# Antibody Fv design against a PPOX class F420-dependent oxidoreductase

Target, a PPOX class F420-dependent oxidoreductase: MAVKLTDEQAKLLRDAKSFIHLATINKDGSPQVSPVWVDFDGTNVVINSEQKRRKVRNMKRDPRVSFSVQDPANPYHYVEIRGRVIEITPNGGFEGIDRLAKKYMGVDKYPGNQPGDVRVIIKIEPEHITGMG

Starting Fv, numbered sequentially along each chain: VH: QVQLQQPGAELVKPGASVKLSCKASGYNFTYNMMHWVKQRPGRGLEWIGRIIPQDGDTAYNEKFKSKATLQVDKPSSTAYMQLSSLTSEDSAVYYCARIGPPEDDAATYWGQGTTLTVSS VL: QAVVTQESALTTSPGETVTLTCRSSTGAVTMANYANWVQEKPDHLFTGLIGGTSSRNPGVPARFSGSLIGDKAALTITGGQTEDEAIYFCALWYDNHYVFGGGTKLTVL

The predicted pose of the binder on its target:
């Protein structure tokens, strides 16, 4: 069941230079956790990755995800979200990582792409939200 | 195997300009940010600036904004830093460094440094 | 202008664990500061150790680890060795540029 973020929770994902610590499910059921840049489109959590990454393969196989995110300005202010991947698309993927690079690095073009990379936009529908602060 | 090759030394006169080179190999030069760093004896490291070879975008430490100019030659995978109006304060070791982006390859590689001596 | 502060000197012994810290004048160090650790050995030999706070460079021994501890970035050497005697610099990213710390001289006795 989809749930709505408060304005403060949405700002933490959209505006702050926060990292989500994204948990995905490996093939054998064990967890994988990694720090990831994040955005918010008004409804869903938005992340960007390269299609060959383990987290992307995990999310394609099993859409269940969870993450925490701390406010970079206040480490006692955080949000935990359990969610479900509802979209993985290459459409607009390179533009998406460039937008995140502008937010997080202050540059117009993401300086980490390699020839042959395929960037994907991943949308996560929040199902359960908890937090502090 | 990532390598950043710099000339070992340059000797120049006060008031002149010099163009220091950094030839990259073993990674995708065009899509990776290159940084330049100054080290003087007994003084830690000073970040000079960085350049993104893909579009030539630069940012500079204010202290070096009128001193340093960063450029690249993409076909040769070579980064350049020009230092102008040289004084004895510019005598230092200058490094190029590829400091990786956090979302992908965060690995950091340094050149061996060029020792610049400004002497009459 | 942000200032990045490191211990000026630390002493350890072979086999001991030592932690070097990296503090920001602007507040707590976060993942968005992309803490970077480099080792300088004699003759200006620089070796990148850690990038993006915790990512070990290829070929760097497993005894080196990076993390955030409290409000600082940290480099931990677990089971230090005599060849780890060196100067260690951290660098923190601030929007579009890096600022280096003053360096920590690690002595291994």

All structures and binding outcomes here were computed, not measured.

1. With leucine in place of VH Ala106, predicted affinity fell, and the starting design remained the incumbent. This CDR-H3 alanine had no stable contact with the target, and the mutant could not be placed with confidence. The larger side chain may have disturbed the loop, but the contacts offered no explanation.

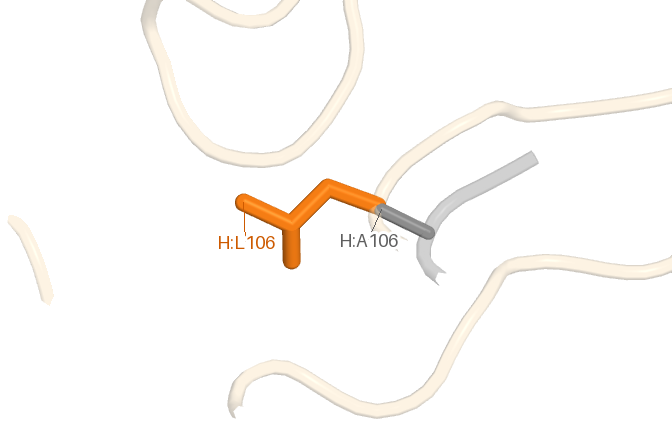
Leucine (orange) in place of VH Ala106 (gray), with no target residue (blue in close-ups) near enough to draw. Only one of the repeated predictions is pictured each time, with dashes for its possible hydrogen bonds; the text follows the consensus of the predictions, so the two can differ.

2. Glutamate in place of VL Met31 was predicted to leave binding about unchanged, and it was not kept. In CDR-L1, methionine had packed against target Phe19 and Pro35. Glutamate retained Phe19, lost Pro35 and formed a hydrogen bond to target His21, apparently an even exchange of nonpolar contact for polar.

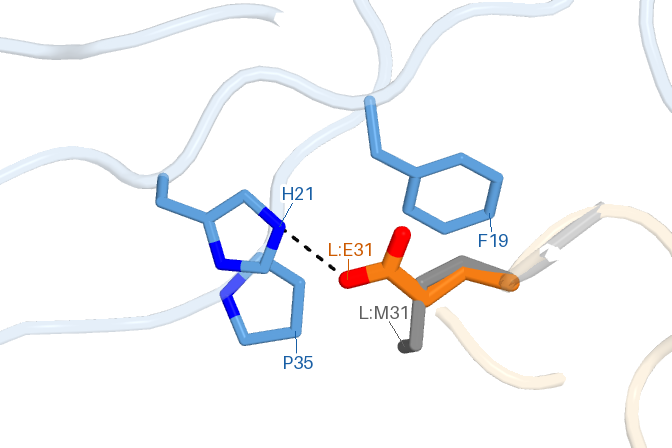
Glutamate in place of VL Met31, with target Phe19, His21 and Pro35.

3. Leucine in place of VH Asn28 and arginine in place of VH Pro102 were evaluated together, and the prediction was unfavorable, so both were dropped. Asn28 in CDR-H1 had rested against target Pro115, and Pro102 in CDR-H3 against target Trp37. The mutant gave no reliable complex. Losing proline's rigidity could have loosened the loop, but neither mutation could be singled out.

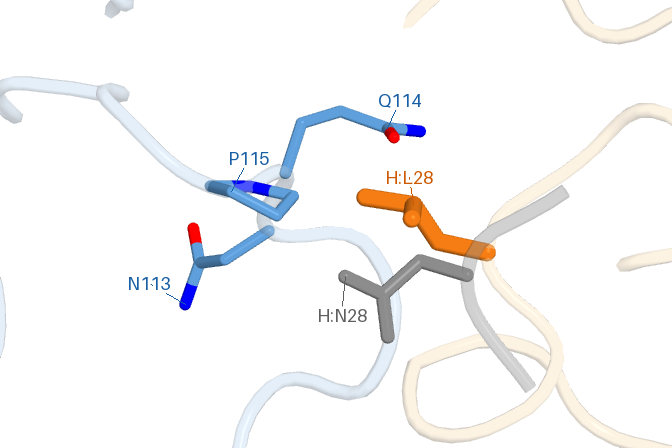
Leucine in place of VH Asn28, with target Asn113, Gln114 and Pro115.

4. With phenylalanine in place of VH Tyr31 and glycine in place of VL Ala32, modelled affinity declined, and the incumbent stood. Tyr31 in CDR-H1 had lain against target Asn113 and Pro115, with a hydrogen bond between its backbone and that of target Gly112. Ala32 in CDR-L1 had only grazed target Lys17 and Phe19. The mutant's placement was uncertain, so the missing hydroxyl and glycine's flexibility both remained possible causes.

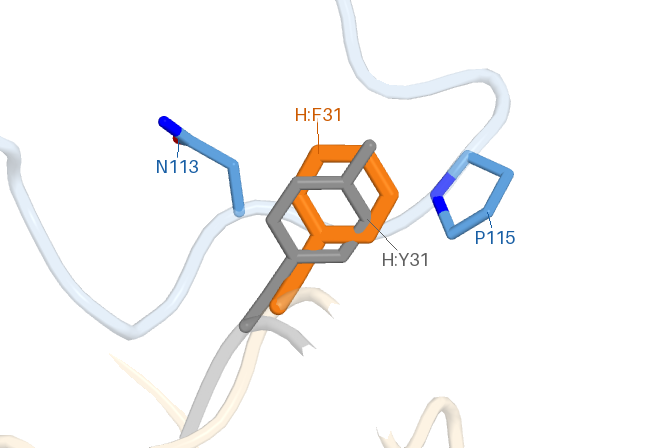
Phenylalanine in place of VH Tyr31, with target Asn113 and Pro115.

5. Phenylalanine in place of VL Tyr34 was predicted to make a better binder, which became the incumbent. The CDR-L1 tyrosine had packed against target Phe19 and hydrogen-bonded to the backbone of target Tyr104. Phenylalanine gave up that bond but packed against Phe19, Tyr104 and Met105 of the target, while VH Pro101 gained contact with target Gly112. This largely hydrophobic patch seemed to suit a bare ring better than one carrying a hydroxyl.

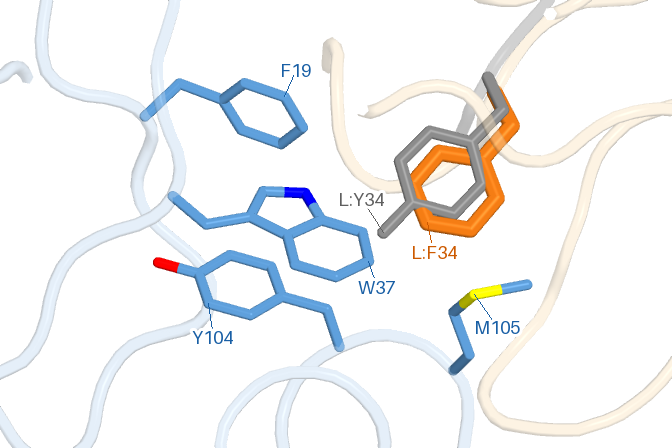
Phenylalanine in place of VL Tyr34, with target Phe19, Trp37, Tyr104 and Met105.

6. For phenylalanine in place of VH Glu103, the computed effect on binding was unfavorable, and glutamate stayed. This CDR-H3 residue had hydrogen-bonded to the backbone of target Trp37 and packed against that residue and target Tyr110. The ring lay against target Phe19 and Pro35 instead, and VH Ile52 lost target Pro111. The new hydrophobic contacts apparently did not repay the loss of the old ones.

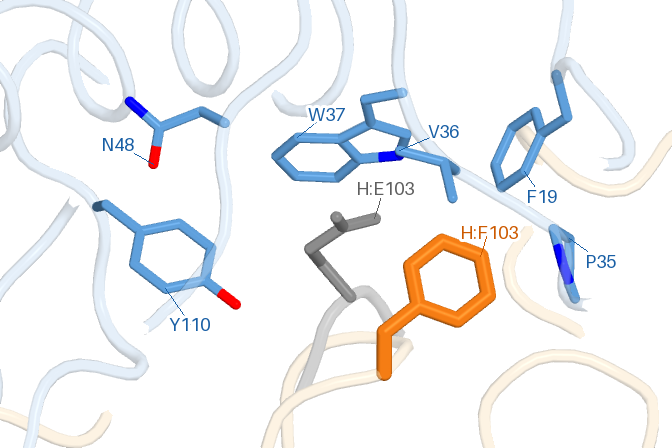
Phenylalanine in place of VH Glu103, with target Phe19, Pro35, Trp37 and Tyr110.

7. With proline in place of VL Asn96, predicted affinity dropped, and the mutation was discarded. The CDR-L3 asparagine had only brushed target Met105 and Gly106, and proline made no lasting contact. Next door, VL Asp95 lost its salt bridge to target Lys17. Proline restricts the backbone and may have pulled its neighbor out of position.

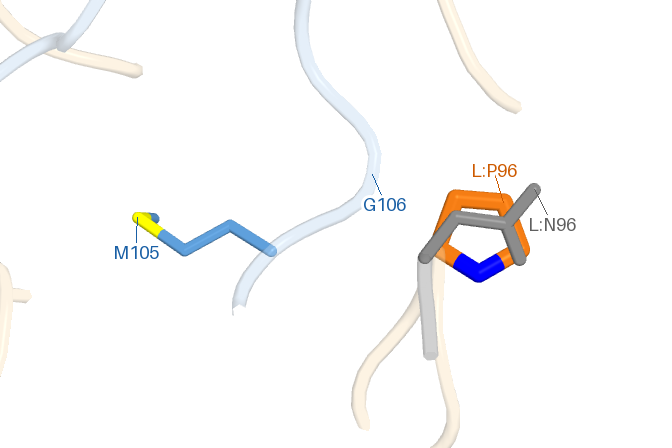
Proline in place of VL Asn96, with target Met105 and Gly106.

8. Against the incumbent, histidine in place of VH Pro101 was predicted to give a far poorer binder, and it was rejected. The CDR-H3 proline had sat against target Met105, Tyr110 and Gly112. No dependable complex emerged with histidine, whose flat, polar ring may have fitted badly in this mostly nonpolar space.

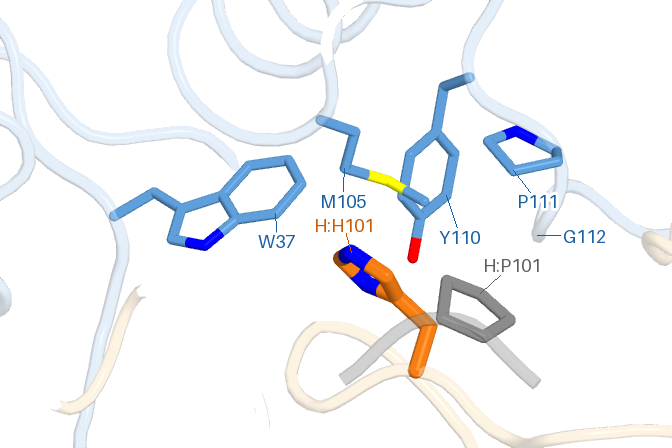
Histidine in place of VH Pro101, with target Trp37, Met105, Tyr110, Pro111 and Gly112.

9. Proline in place of VH Ile52 drew an unfavorable prediction and was not adopted. In CDR-H2, isoleucine had covered target Val107 and Pro111, whereas proline held no consistent contact. VH Pro101 lost target Gly112, VH Pro102 lost target Trp37, and VH Asp57 came close to the like-charged target Asp108. A new backbone hydrogen bond between VL Asp95 and target Gly106 apparently could not offset the lost packing and likely repulsion.

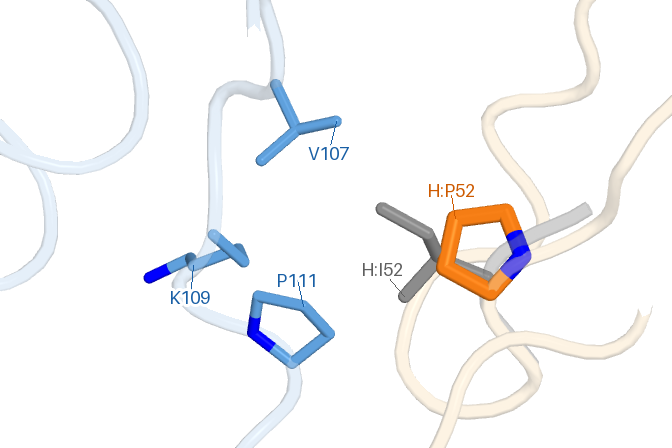
Proline in place of VH Ile52, with target Val107, Lys109 and Pro111.

10. With alanine in place of VH Pro101, modelled affinity was roughly preserved, and the incumbent was retained. Alanine kept target Tyr110 but lost Met105 and Gly112. Meanwhile VL Phe34 reached target Trp37, and VL Trp93 and VL Asp95 hydrogen-bonded to the backbones of target Met105 and Gly106, respectively. These gains may have compensated, and proline's ring appeared dispensable.

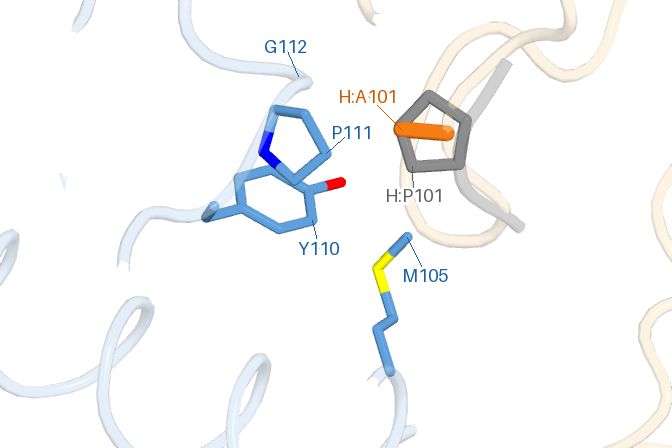
Alanine in place of VH Pro101, with target Met105, Tyr110, Pro111 and Gly112.

11. Glutamate in place of VL Met31, together with tyrosine in place of VL Trp93, was predicted to improve on the incumbent, and both were carried forward. Glutamate again traded target Pro35 for a hydrogen bond to His21, and packed against His21 and Phe19. In CDR-L3, tyrosine kept tryptophan's packing against target Met105 and added a hydrogen bond to its backbone. VH Met33 also reached that methionine, and VL Asp95 formed a backbone hydrogen bond with target Gly106, though VH Ile52 lost target Pro111. Glutamate's neutral result in trial 2 pointed toward tyrosine as the source of the gain, but that was an earlier background, and tyrosine was never tried alone.

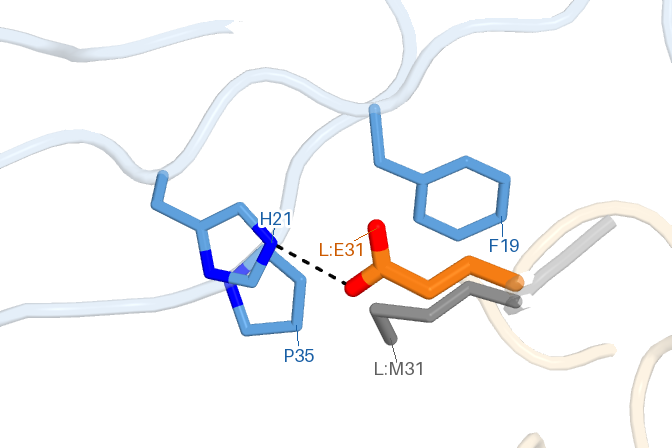
Glutamate in place of VL Met31, with target Phe19, His21 and Pro35.

12. For isoleucine in place of VH Pro101, the predicted effect on binding was strongly favorable, and the mutant became the incumbent. Proline had by then been touching target Met105 and Tyr110, and isoleucine added Trp37 and Pro111. VH Asn32 gained a backbone hydrogen bond with target Pro111, and VH Ile52 regained its contact there, although VH Pro102 lost target Trp37. Taken with alanine and histidine, this suggested a hydrophobic pocket that tolerated small residues, rejected a polar ring and was best filled by a branched aliphatic chain.

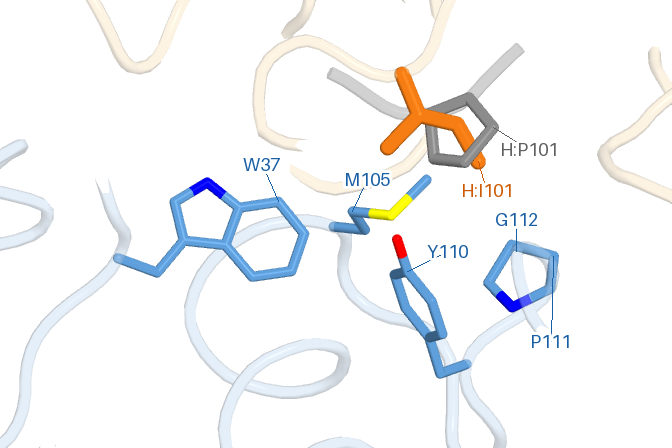
Isoleucine in place of VH Pro101, with target Trp37, Met105, Tyr110, Pro111 and Gly112.

13. With phenylalanine in place of VL Glu31, computed affinity decreased, so glutamate stayed. The ring packed against target Phe19, His21 and Pro35 but could not keep the hydrogen bond to His21. VH Pro102 gained contacts with target Trp37, Met105 and Tyr110, while VH Asp104 lost its hydrogen bond to Tyr110. Methionine had matched glutamate without bonding to His21, so the cost may have come partly from the rigid ring shifting the interface.

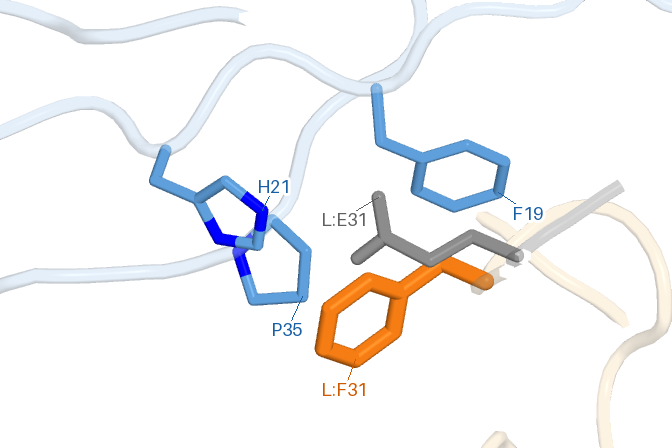
Phenylalanine in place of VL Glu31, with target Phe19, His21 and Pro35.

14. Phenylalanine in place of VH Gln54, combined with aspartate in place of VH Glu103, was predicted to leave a much poorer binder, and neither was kept. In CDR-H2, glutamine had skimmed target Tyr110 and Pro111, whereas phenylalanine leaned on target Lys109. Glu103 had been packing against target Val36 and Trp37. The shorter aspartate kept only Trp37 of these, but gained a salt bridge to target Arg119 and a hydrogen bond from its backbone to target Arg53. VL Phe34 lost target Tyr104. These changes did not readily explain so large a drop, and neither mutation was tested separately.

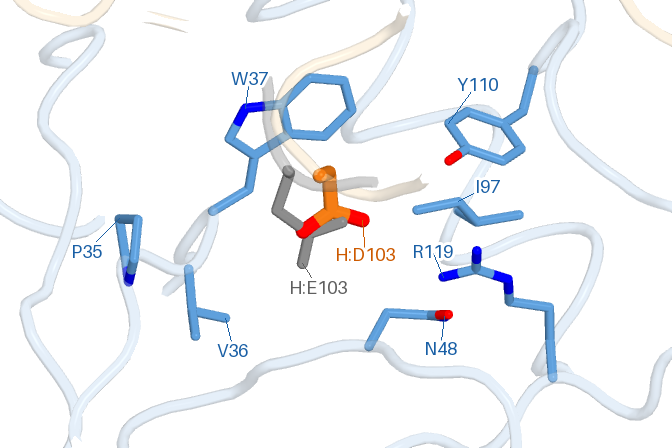
Aspartate in place of VH Glu103, with target residues including Val36, Trp37 and Arg119.

The best design was that of trial 12, carrying VH Ile101 and VL Glu31, Phe34 and Tyr93. Its interface was modelled with confidence, and it was predicted to bind far better than the start.

Final Fv: VH: QVQLQQPGAELVKPGASVKLSCKASGYNFTYNMMHWVKQRPGRGLEWIGRIIPQDGDTAYNEKFKSKATLQVDKPSSTAYMQLSSLTSEDSAVYYCARIGIPEDDAATYWGQGTTLTVSS VL: QAVVTQESALTTSPGETVTLTCRSSTGAVTEANFANWVQEKPDHLFTGLIGGTSSRNPGVPARFSGSLIGDKAALTITGGQTEDEAIYFCALYYDNHYVFGGGTKLTVL

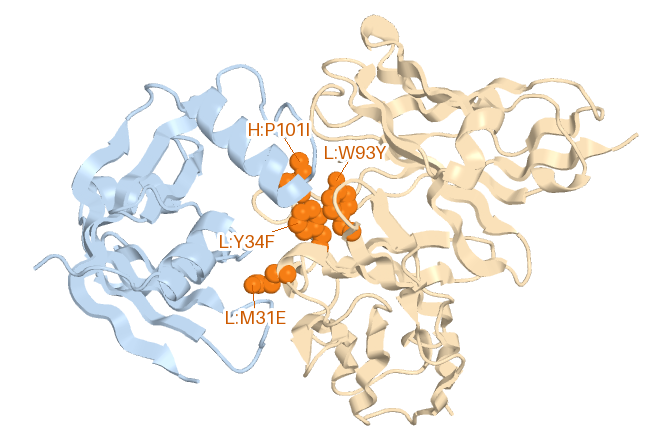
The final complex, with the target in pale blue, the Fv in pale orange and side chains that differ from the start as orange spheres.

The predictions favored close hydrophobic packing around target Met105. That meant a branched aliphatic side chain at VH 101, against target Trp37, Met105, Tyr110 and Pro111, and a ring without a hydroxyl at VL 34, against target Phe19, Tyr104 and Met105. Tyrosine at VL 93, favored alongside VL Glu31, offered both packing and a hydrogen bond to the Met105 backbone. Isoleucine at VH 52 and glutamate at VH 103 were worth retaining, and VL 31 accepted a flexible chain, either methionine or glutamate. The preferred model also paired VH Asp104 with target Arg53 and VL Asp95 with target Lys17, although neither aspartate was varied.

The predictions disfavored histidine at VH 101, phenylalanine at VH 103 or VL 31, proline at VH 52 or VL 96, and leucine at VH 106. The last two of these showed that even positions with little target contact needed care.